# Nanobody mutations against peptide-methionine (S)-S-oxide reductase

The target is peptide-methionine (S)-S-oxide reductase from Chlamydomonadales.

Target sequence: MPEASFAKLPGVVKTRVGYTGGSRPNPTYESVCAGDGHTEAMRVWFDPAIISYEDLLKQFFREHDPTQKSKCQYKSAVWYHSEAQRTALAAVMKELEGKYRVRLATTVDPAGDWWDAEEYHQKYIEKSMMRRGSAGWW

Starting nanobody, numbered sequentially along the chain: EVQLVESGGGLVQPGGSLRLSCAASGGSVSTSPIGWFRQAPGKEREFVAAIYQRFGLTAYADSVKGRFTISADNSKNTAYLQMNSLKPEDTAVYYCAKKKTRYSDDWGQGTLVTVSS

Structure prediction before any mutation:
């Protein structure tokens, strides 16, 4: 099963790469790389009748090492859109931390301002994820 | 920063066995997928096997199923690839890799496996 791309999961309607989590307006790929406080993230639209938020979270945690701190651009982070999502996220993280007796470096914040990444960067990331993502691993 | 060091490669006859090791430091083998890829001369790097202990998952390329077994030992922070019934087409540089961010992985330097008479 191709696990590399959220866009290919049954129930995922749309995905976009962008920047969020910082306070500086109008980030660009260059300013985020320079450490402007934003994180490069993916926004996922999904149908909860087909795929659960918990399944999306498990896919997220399968694609990286959430115990390693990284620079702000690539840090492990989740921005939630509802209290139900916050509660589900907390439960998934607690399960992972308890089972393996490890602390996750993942930051948890309510969703804020979002800026889509430049179209060339969207295409670059899409190609990179297809070559090096979960499908290439599983 | 995670560092991965492969060992156990060498020259072996067809039908033989080798065990590759991937010793990790700066991170745990259990906290994200860790696995093996290989690259033969003139070919693209291909997936061989992976384990993600946190989720109880293993996977193998079709070409190695039944012959190769991936495992990990958390006390030694090491992943292993047991390669049995080796064939000449298994000849390659074998790389250990561990998922890092959604866009990048940590990679070892590789260990050469040669299967030849």
């Amino acid at each position: 099963m191709p696990e590399a791309s959220f866009a290919k999961l049954p129930g995922v309607v749309k995905t976009r790469v962008g920047y969020t989590g910082g306070s500086r307006p109008n980030p660009t790929y260059e300013s985020v790389c320079a450490g402007d406080g934003h994180t490069e993230a993916m926004r996922v639209w999904f149908d909860p009748a087909i795929i659960s938020y918990e399944d999306l979270l498990k896919q997220f945690f399968r694609e990286h090492d959430p115990t390693q701190k990284s620079k702000c651009q690539y840090k492990s982070a989740v921005w939630y859109h509802s209290e139900a999502q916050r509660t589900a996220l907390a439960a998934v993280m607690k399960e992972l931390e308890g089972k393996y007796r490890v602390r996750l470096a993942t930051t948890v914040d309510p969703a804020g301002d979002w800026w889509d990444a430049e179209e060339y960067h969207q295409k670059y990331i899409e190609k990179s994820m297809m070559r090096r993502g979960s499908a290439g691993w599983w | 920063e995670v560092q991965l060091v492969e060992s156990g490669g060498g020259l072996v006859q067809p039908g033989g066995s080798l065990r590759l090791s991937c010793a990790a430091s700066g991170g745990s083998v259990s906290t994200s997928p860790i696995g093996w890829f290989r690259q033969a001369p003139g070919k693209e790097r291909e997936f061989v096997a992976a384990i993600y202990q946190r989720f109880g998952l293993t996977a193998y390329a079709d070409s190695v199923k039944g012959r190769f077994t991936i495992s990990a030992d958390n006390s030694k922070n090491t992943a292993y690839l047991q390669m049995n019934s080796l064939k000449p087409e298994d000849t390659a540089v074998y790389y250990c890799a561990k998922k890092k961010t959604r866009y990048s992985d940590d990679w070892g330097q590789g260990t050469l496996v040669t299967v030849s008479s």

All structures and effects described here are computational predictions, and none has been confirmed by experiment.

## P33V and Y52H

The first mutant replaces binder Pro33 in CDR1 and Tyr52 in CDR2, whose contacts are unknown because the starting design has no reliable pose. Its predicted affinity is far higher than that of the start. Val33 packs against target Trp137 and Trp138, while His52 contacts target Arg62 and Tyr100, hydrogen bonding to the latter. Either change or both may anchor the complex, and this mutant becomes the parent sequence.

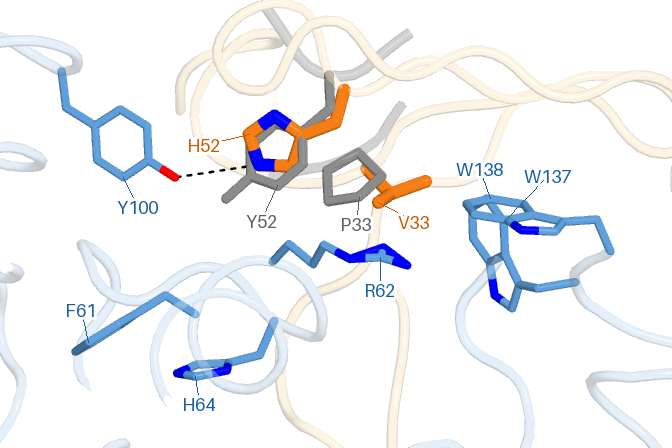
P33V and Y52H near target Arg62, Tyr100, Trp137 and Trp138, with old side chains gray, new ones orange and target residues blue. Dashes in these pictures mark polar contacts in a single prediction; only those that persist from model to model count as bonds in the text.

## S104N

Binder Ser104, in CDR3, only grazes target Arg132. For this binder, S104N is predicted to be roughly neutral for binding. Asn104 merely brushes target Tyr74, suggesting that neither polar side chain contributes much. The parent sequence is kept.

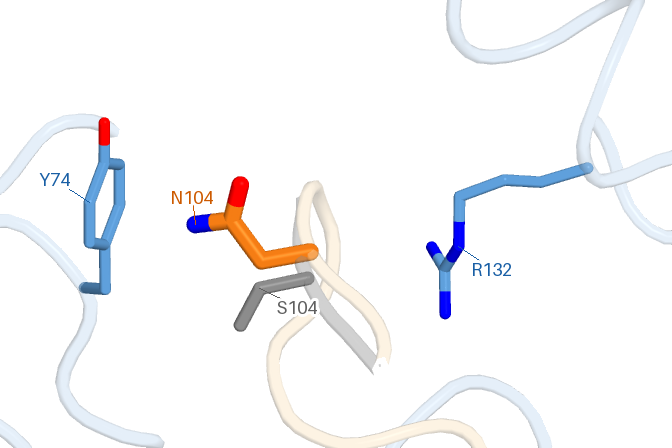
S104N with target Tyr74 and Arg132.

## L57D

Binder Leu57, in CDR2, rests against target Arg62. With L57D, the complex is expected to form more readily. Asp57 makes a salt bridge with Arg62 and contacts target Met1 and Trp138. The charge pairing probably outweighs the loss of CDR3 contacts with target Phe60, Glu63 and His64. L57D joins the parent sequence.

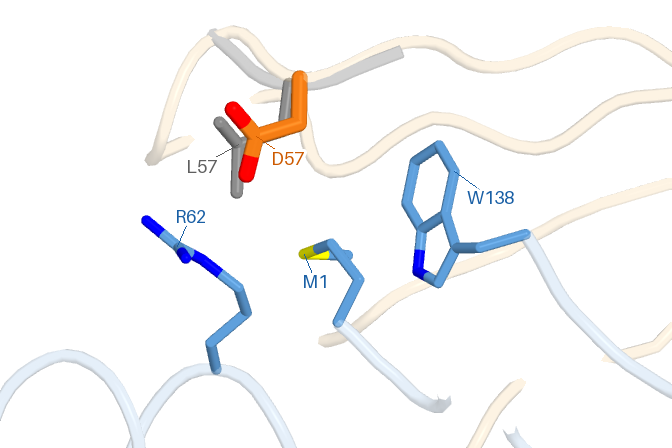
L57D with target Met1, Arg62 and Trp138.

## R54V

Binder Arg54, in CDR2, forms a salt bridge with target Glu95 and contacts Leu96, Lys99 and Tyr100, placing its positive charge near that of Lys99. Relative to the parent sequence, R54V is predicted to bind better. Val54 still packs against Lys99 and Tyr100, and binder Glu1 gains a backbone hydrogen bond to target Gln68. Relief of charge repulsion may more than repay the lost salt bridge. R54V is carried forward.

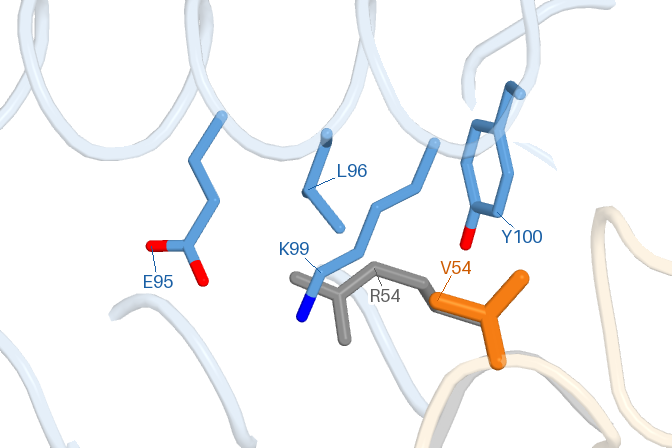
R54V with target Glu95, Leu96, Lys99 and Tyr100.

## S32G

Binder Ser32, in CDR1, sits against target Asp65. With S32G, the modelled hold on the target loosens. Gly32 makes only glancing contact with target His64 and Tyr100, and binder Glu1 and Val2 leave target Gln68. Removing the side chain plausibly costs both packing and loop rigidity. Ser32 stays.

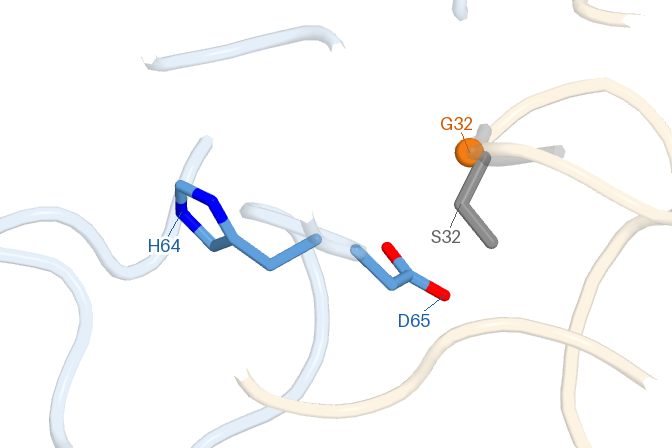
S32G with target His64 and Asp65.

## S32T

This mutant adds a methyl group to the same serine beside target Asp65. It is predicted to bind less tightly than the parent sequence. Thr32 keeps that contact and hydrogen bonds to the backbone of target His64, but binder Glu1 and Val2 lose target Gln68, and binder Tyr103 stops packing on target Glu40. The branched side chain may shift the binder, so serine, between glycine and threonine in size, is retained.

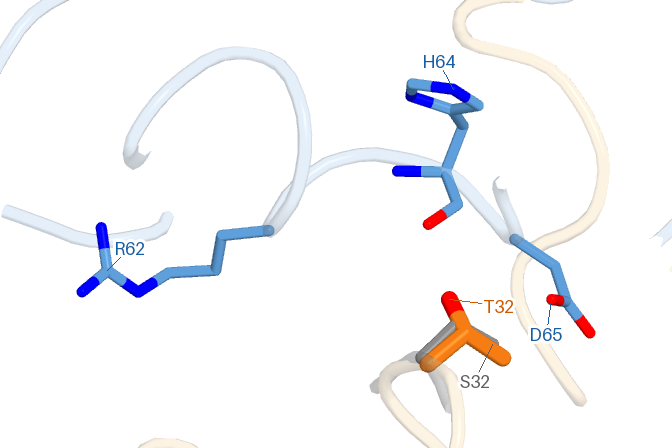
S32T with target Arg62, His64 and Asp65.

## T31L

Binder Thr31, in CDR1, hydrogen bonds to target Asp65, contacts Thr67 and Tyr100, and makes a backbone hydrogen bond with Tyr100. The computed affinity of T31L is far below that of the parent sequence. Leu31 finds no stable partner, and binder Glu1, Val2 and Gly26 lose target Gln68, although some contacts appear elsewhere. Leucine lacks the hydroxyl and is probably too bulky for this polar site. The mutation is discarded.

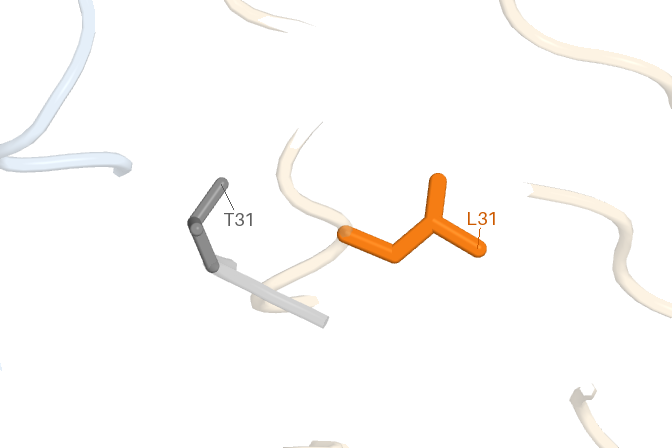
T31L, with the previous binder superposed on the new pose and no target residue close enough to draw.

## F55V

Binder Phe55, in CDR2, lies against target Lys58, Phe61, Arg62 and Leu96. F55V is predicted to hinder binding greatly. Of these partners, Val55 keeps only Arg62, adding a backbone hydrogen bond to it, while binder Asp57 loses its salt bridge. Valine appears too small to cover the helical surface spanned by the ring. Phe55 remains.

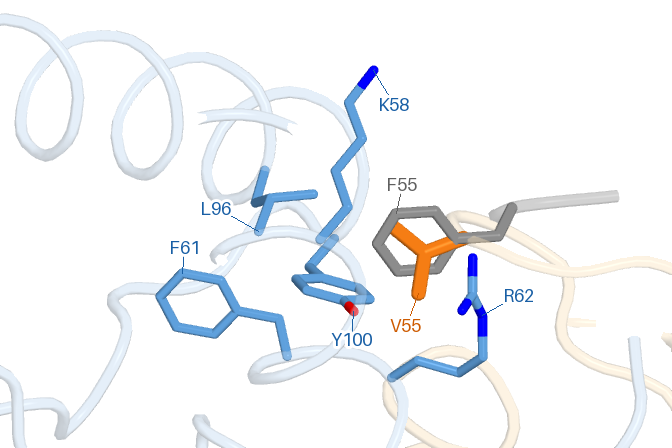
F55V with target Lys58, Phe61, Arg62, Leu96 and Tyr100.

## S32Q and D105S

Binder Ser32 contacts target Asp65, while binder Asp105, in CDR3, forms a salt bridge with target Arg132 and both packs against and hydrogen bonds to Trp137. With both mutations, the complex is expected to form far less readily. No reliable pose emerges. Crowding at position 32 or loss of the charge pair could be responsible, and the two cannot be separated. Neither mutation is kept.

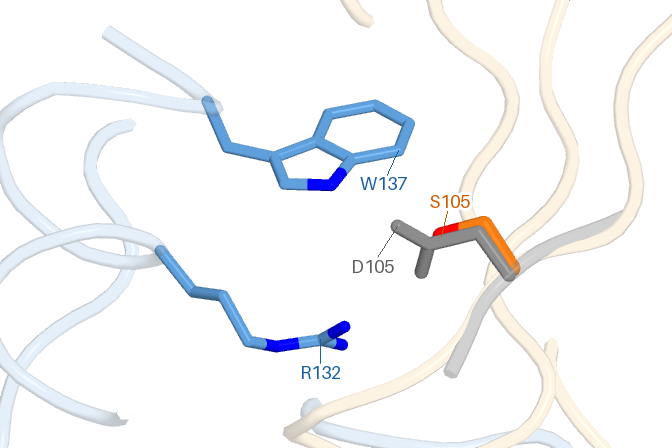
D105S near target Arg132 and Trp137, with the mutant superposed on the parent pose.

## S32T and Y103D

This mutant combines threonine in place of binder Ser32, beside target Asp65, with a change at CDR3 Tyr103. That tyrosine contacts target Glu40, Tyr74 and Ile125, hydrogen bonds to Glu40, and makes a backbone hydrogen bond with Arg132. Relative to the parent sequence, the pair is predicted to bind far worse. The binder cannot be placed with confidence. Since S32T alone is less damaging, Y103D probably contributes. Both are dropped.

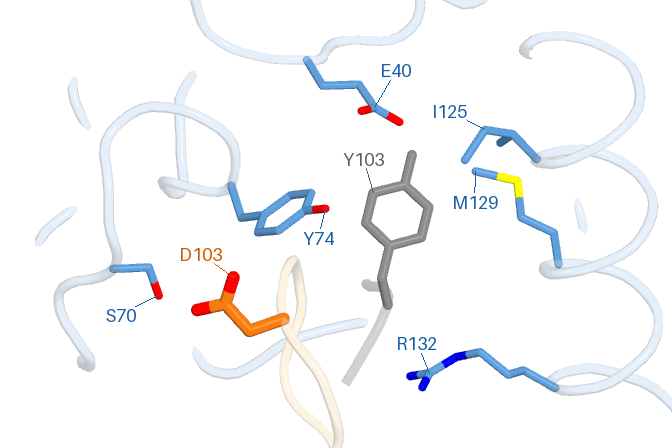
Y103D near target Glu40, Tyr74, Ile125 and Arg132, with the mutant superposed on the parent pose.

## Y103Q

Here glutamine replaces binder Tyr103, the neighbor of target Glu40, Tyr74, Ile125 and Arg132. The modelled hold on the target is essentially unchanged. Gln103 retains only Tyr74, and the bond from binder Glu1 to target Gln68 disappears. The contacts do not explain this tolerance, but the ring is apparently dispensable. The parent sequence stands.

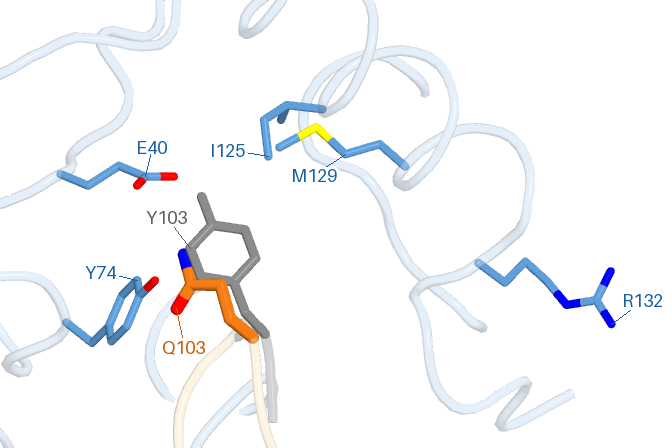
Y103Q with target Glu40, Tyr74, Ile125 and Arg132.

## Y103D

Aspartate now replaces binder Tyr103, beside target Glu40 and Tyr74, as the sole mutation. This mutant is predicted to bind much less tightly than the parent sequence. It has no dependable pose, so Y103D is disruptive even without S32T. Because neutral glutamine is tolerated, repulsion from Glu40 is a likely cause. Tyr103 is kept.

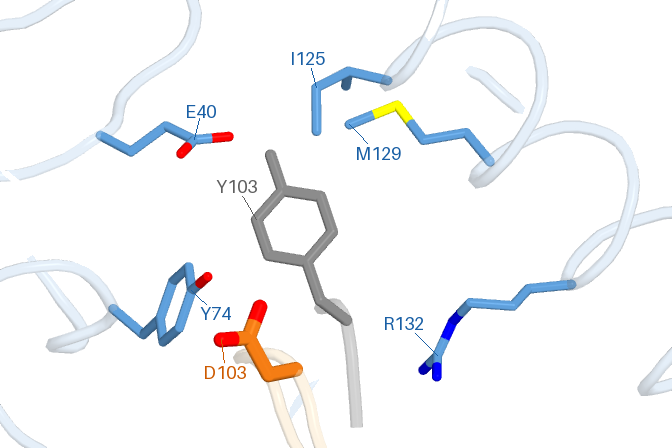
Y103D alone near target Glu40, Tyr74, Ile125 and Arg132, with the mutant superposed on the parent pose.

## D57L and T101G

Binder Asp57 contacts target Met1 and pairs with Arg62, while binder Thr101, in CDR3, rests on target Tyr74. The double mutant's computed affinity is far lower than that of the parent sequence. Leu57 scarcely reaches Arg62, Gly101 only skims target His64, and binder Arg102 takes up contact with Tyr74. Losing the salt bridge probably matters, given the earlier L57D result, but the share due to glycine is unknown. Neither mutation is adopted.

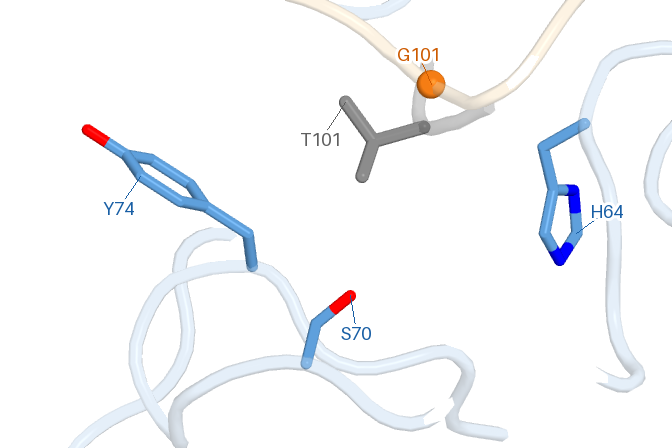
T101G with target His64, Ser70 and Tyr74.

## G26A

Binder Gly26, in CDR1, makes a backbone hydrogen bond with target Gln68. G26A is predicted to hinder binding severely. No trustworthy pose remains to show why, though the loop may need a backbone conformation that favors glycine. Gly26 stays.

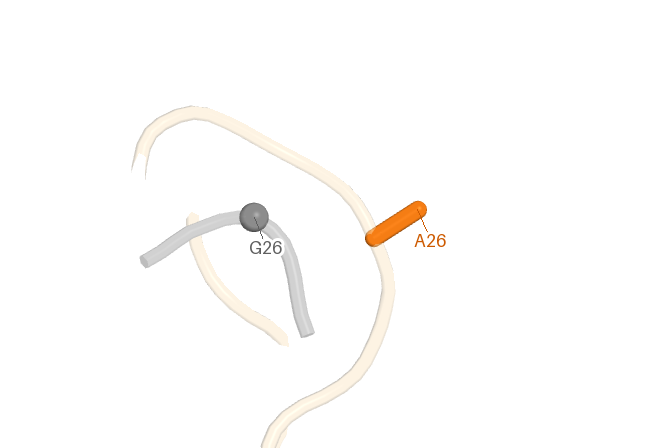
G26A superposed on the parent pose, with no target residue close enough to draw.

## A50L

Binder Ala50, in CDR2, packs against target Trp137 and Trp138. With A50L, the complex is expected to form about as readily. Leu50 contacts Trp137 alone, and binder Glu1 loses its bond to target Gln68. The extra nonpolar bulk seems to fit without adding useful packing. The parent sequence is unchanged.

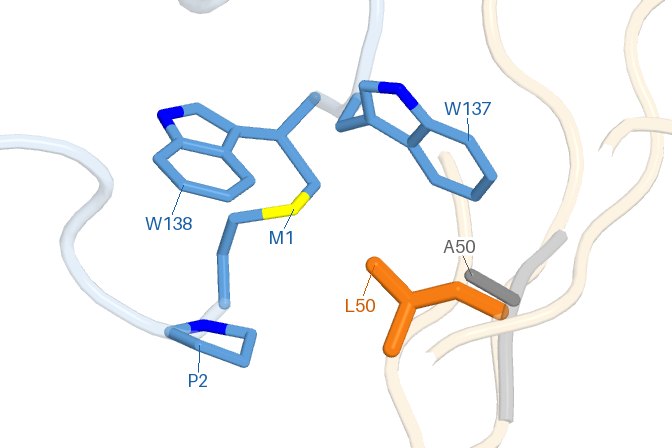
A50L with target Met1, Pro2, Trp137 and Trp138.

## Final design and target preferences

The best design carries P33V, Y52H, R54V and L57D. It has a confidently modelled interface and is predicted to bind far better than the start.

Final sequence: EVQLVESGGGLVQPGGSLRLSCAASGGSVSTSVIGWFRQAPGKEREFVAAIHQVFGDTAYADSVKGRFTISADNSKNTAYLQMNSLKPEDTAVYYCAKKKTRYSDDWGQGTLVTVSS

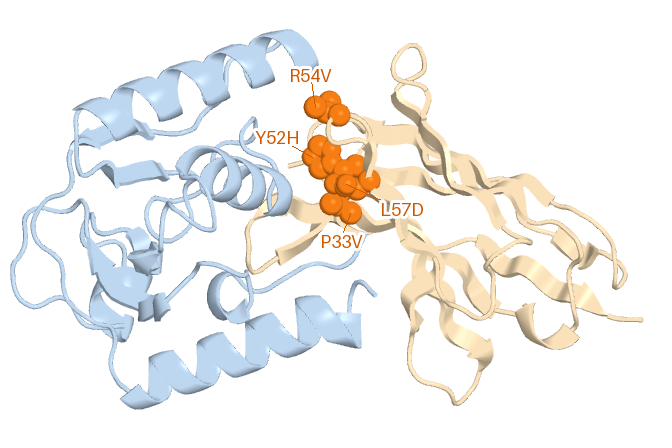
The final complex, with the target pale blue, the binder pale orange and side chains that differ from the start as orange spheres.

On the target's helical face, the predictions favor a large aromatic residue at binder position 55, aspartate at 57 opposite target Arg62, and valine over arginine at 54 beside target Lys99. Binder His52 contacts target Arg62 and Tyr100, while binder Val33, Phe37, Phe47 and Ala50 give target Trp137 and Trp138 a nonpolar surface. His52 and Val33 are supported only as a pair.

Around target Asp65 and Gln68, the predictions favor small CDR1 residues: Gly26 and the hydroxyl-bearing Thr31 and Ser32. Binder Lys98 and Asp105 form salt bridges with target Asp65 and Arg132, respectively, although neither is tested alone. Position 103 accepts tyrosine or glutamine, and the substitutions tried at 50 and 104 matter little. The predictions argue against negative charge near target Glu40, positive charge near target Lys99, a small residue at binder position 55, added bulk in CDR1 at 26, 31 or 32, and glycine at 32.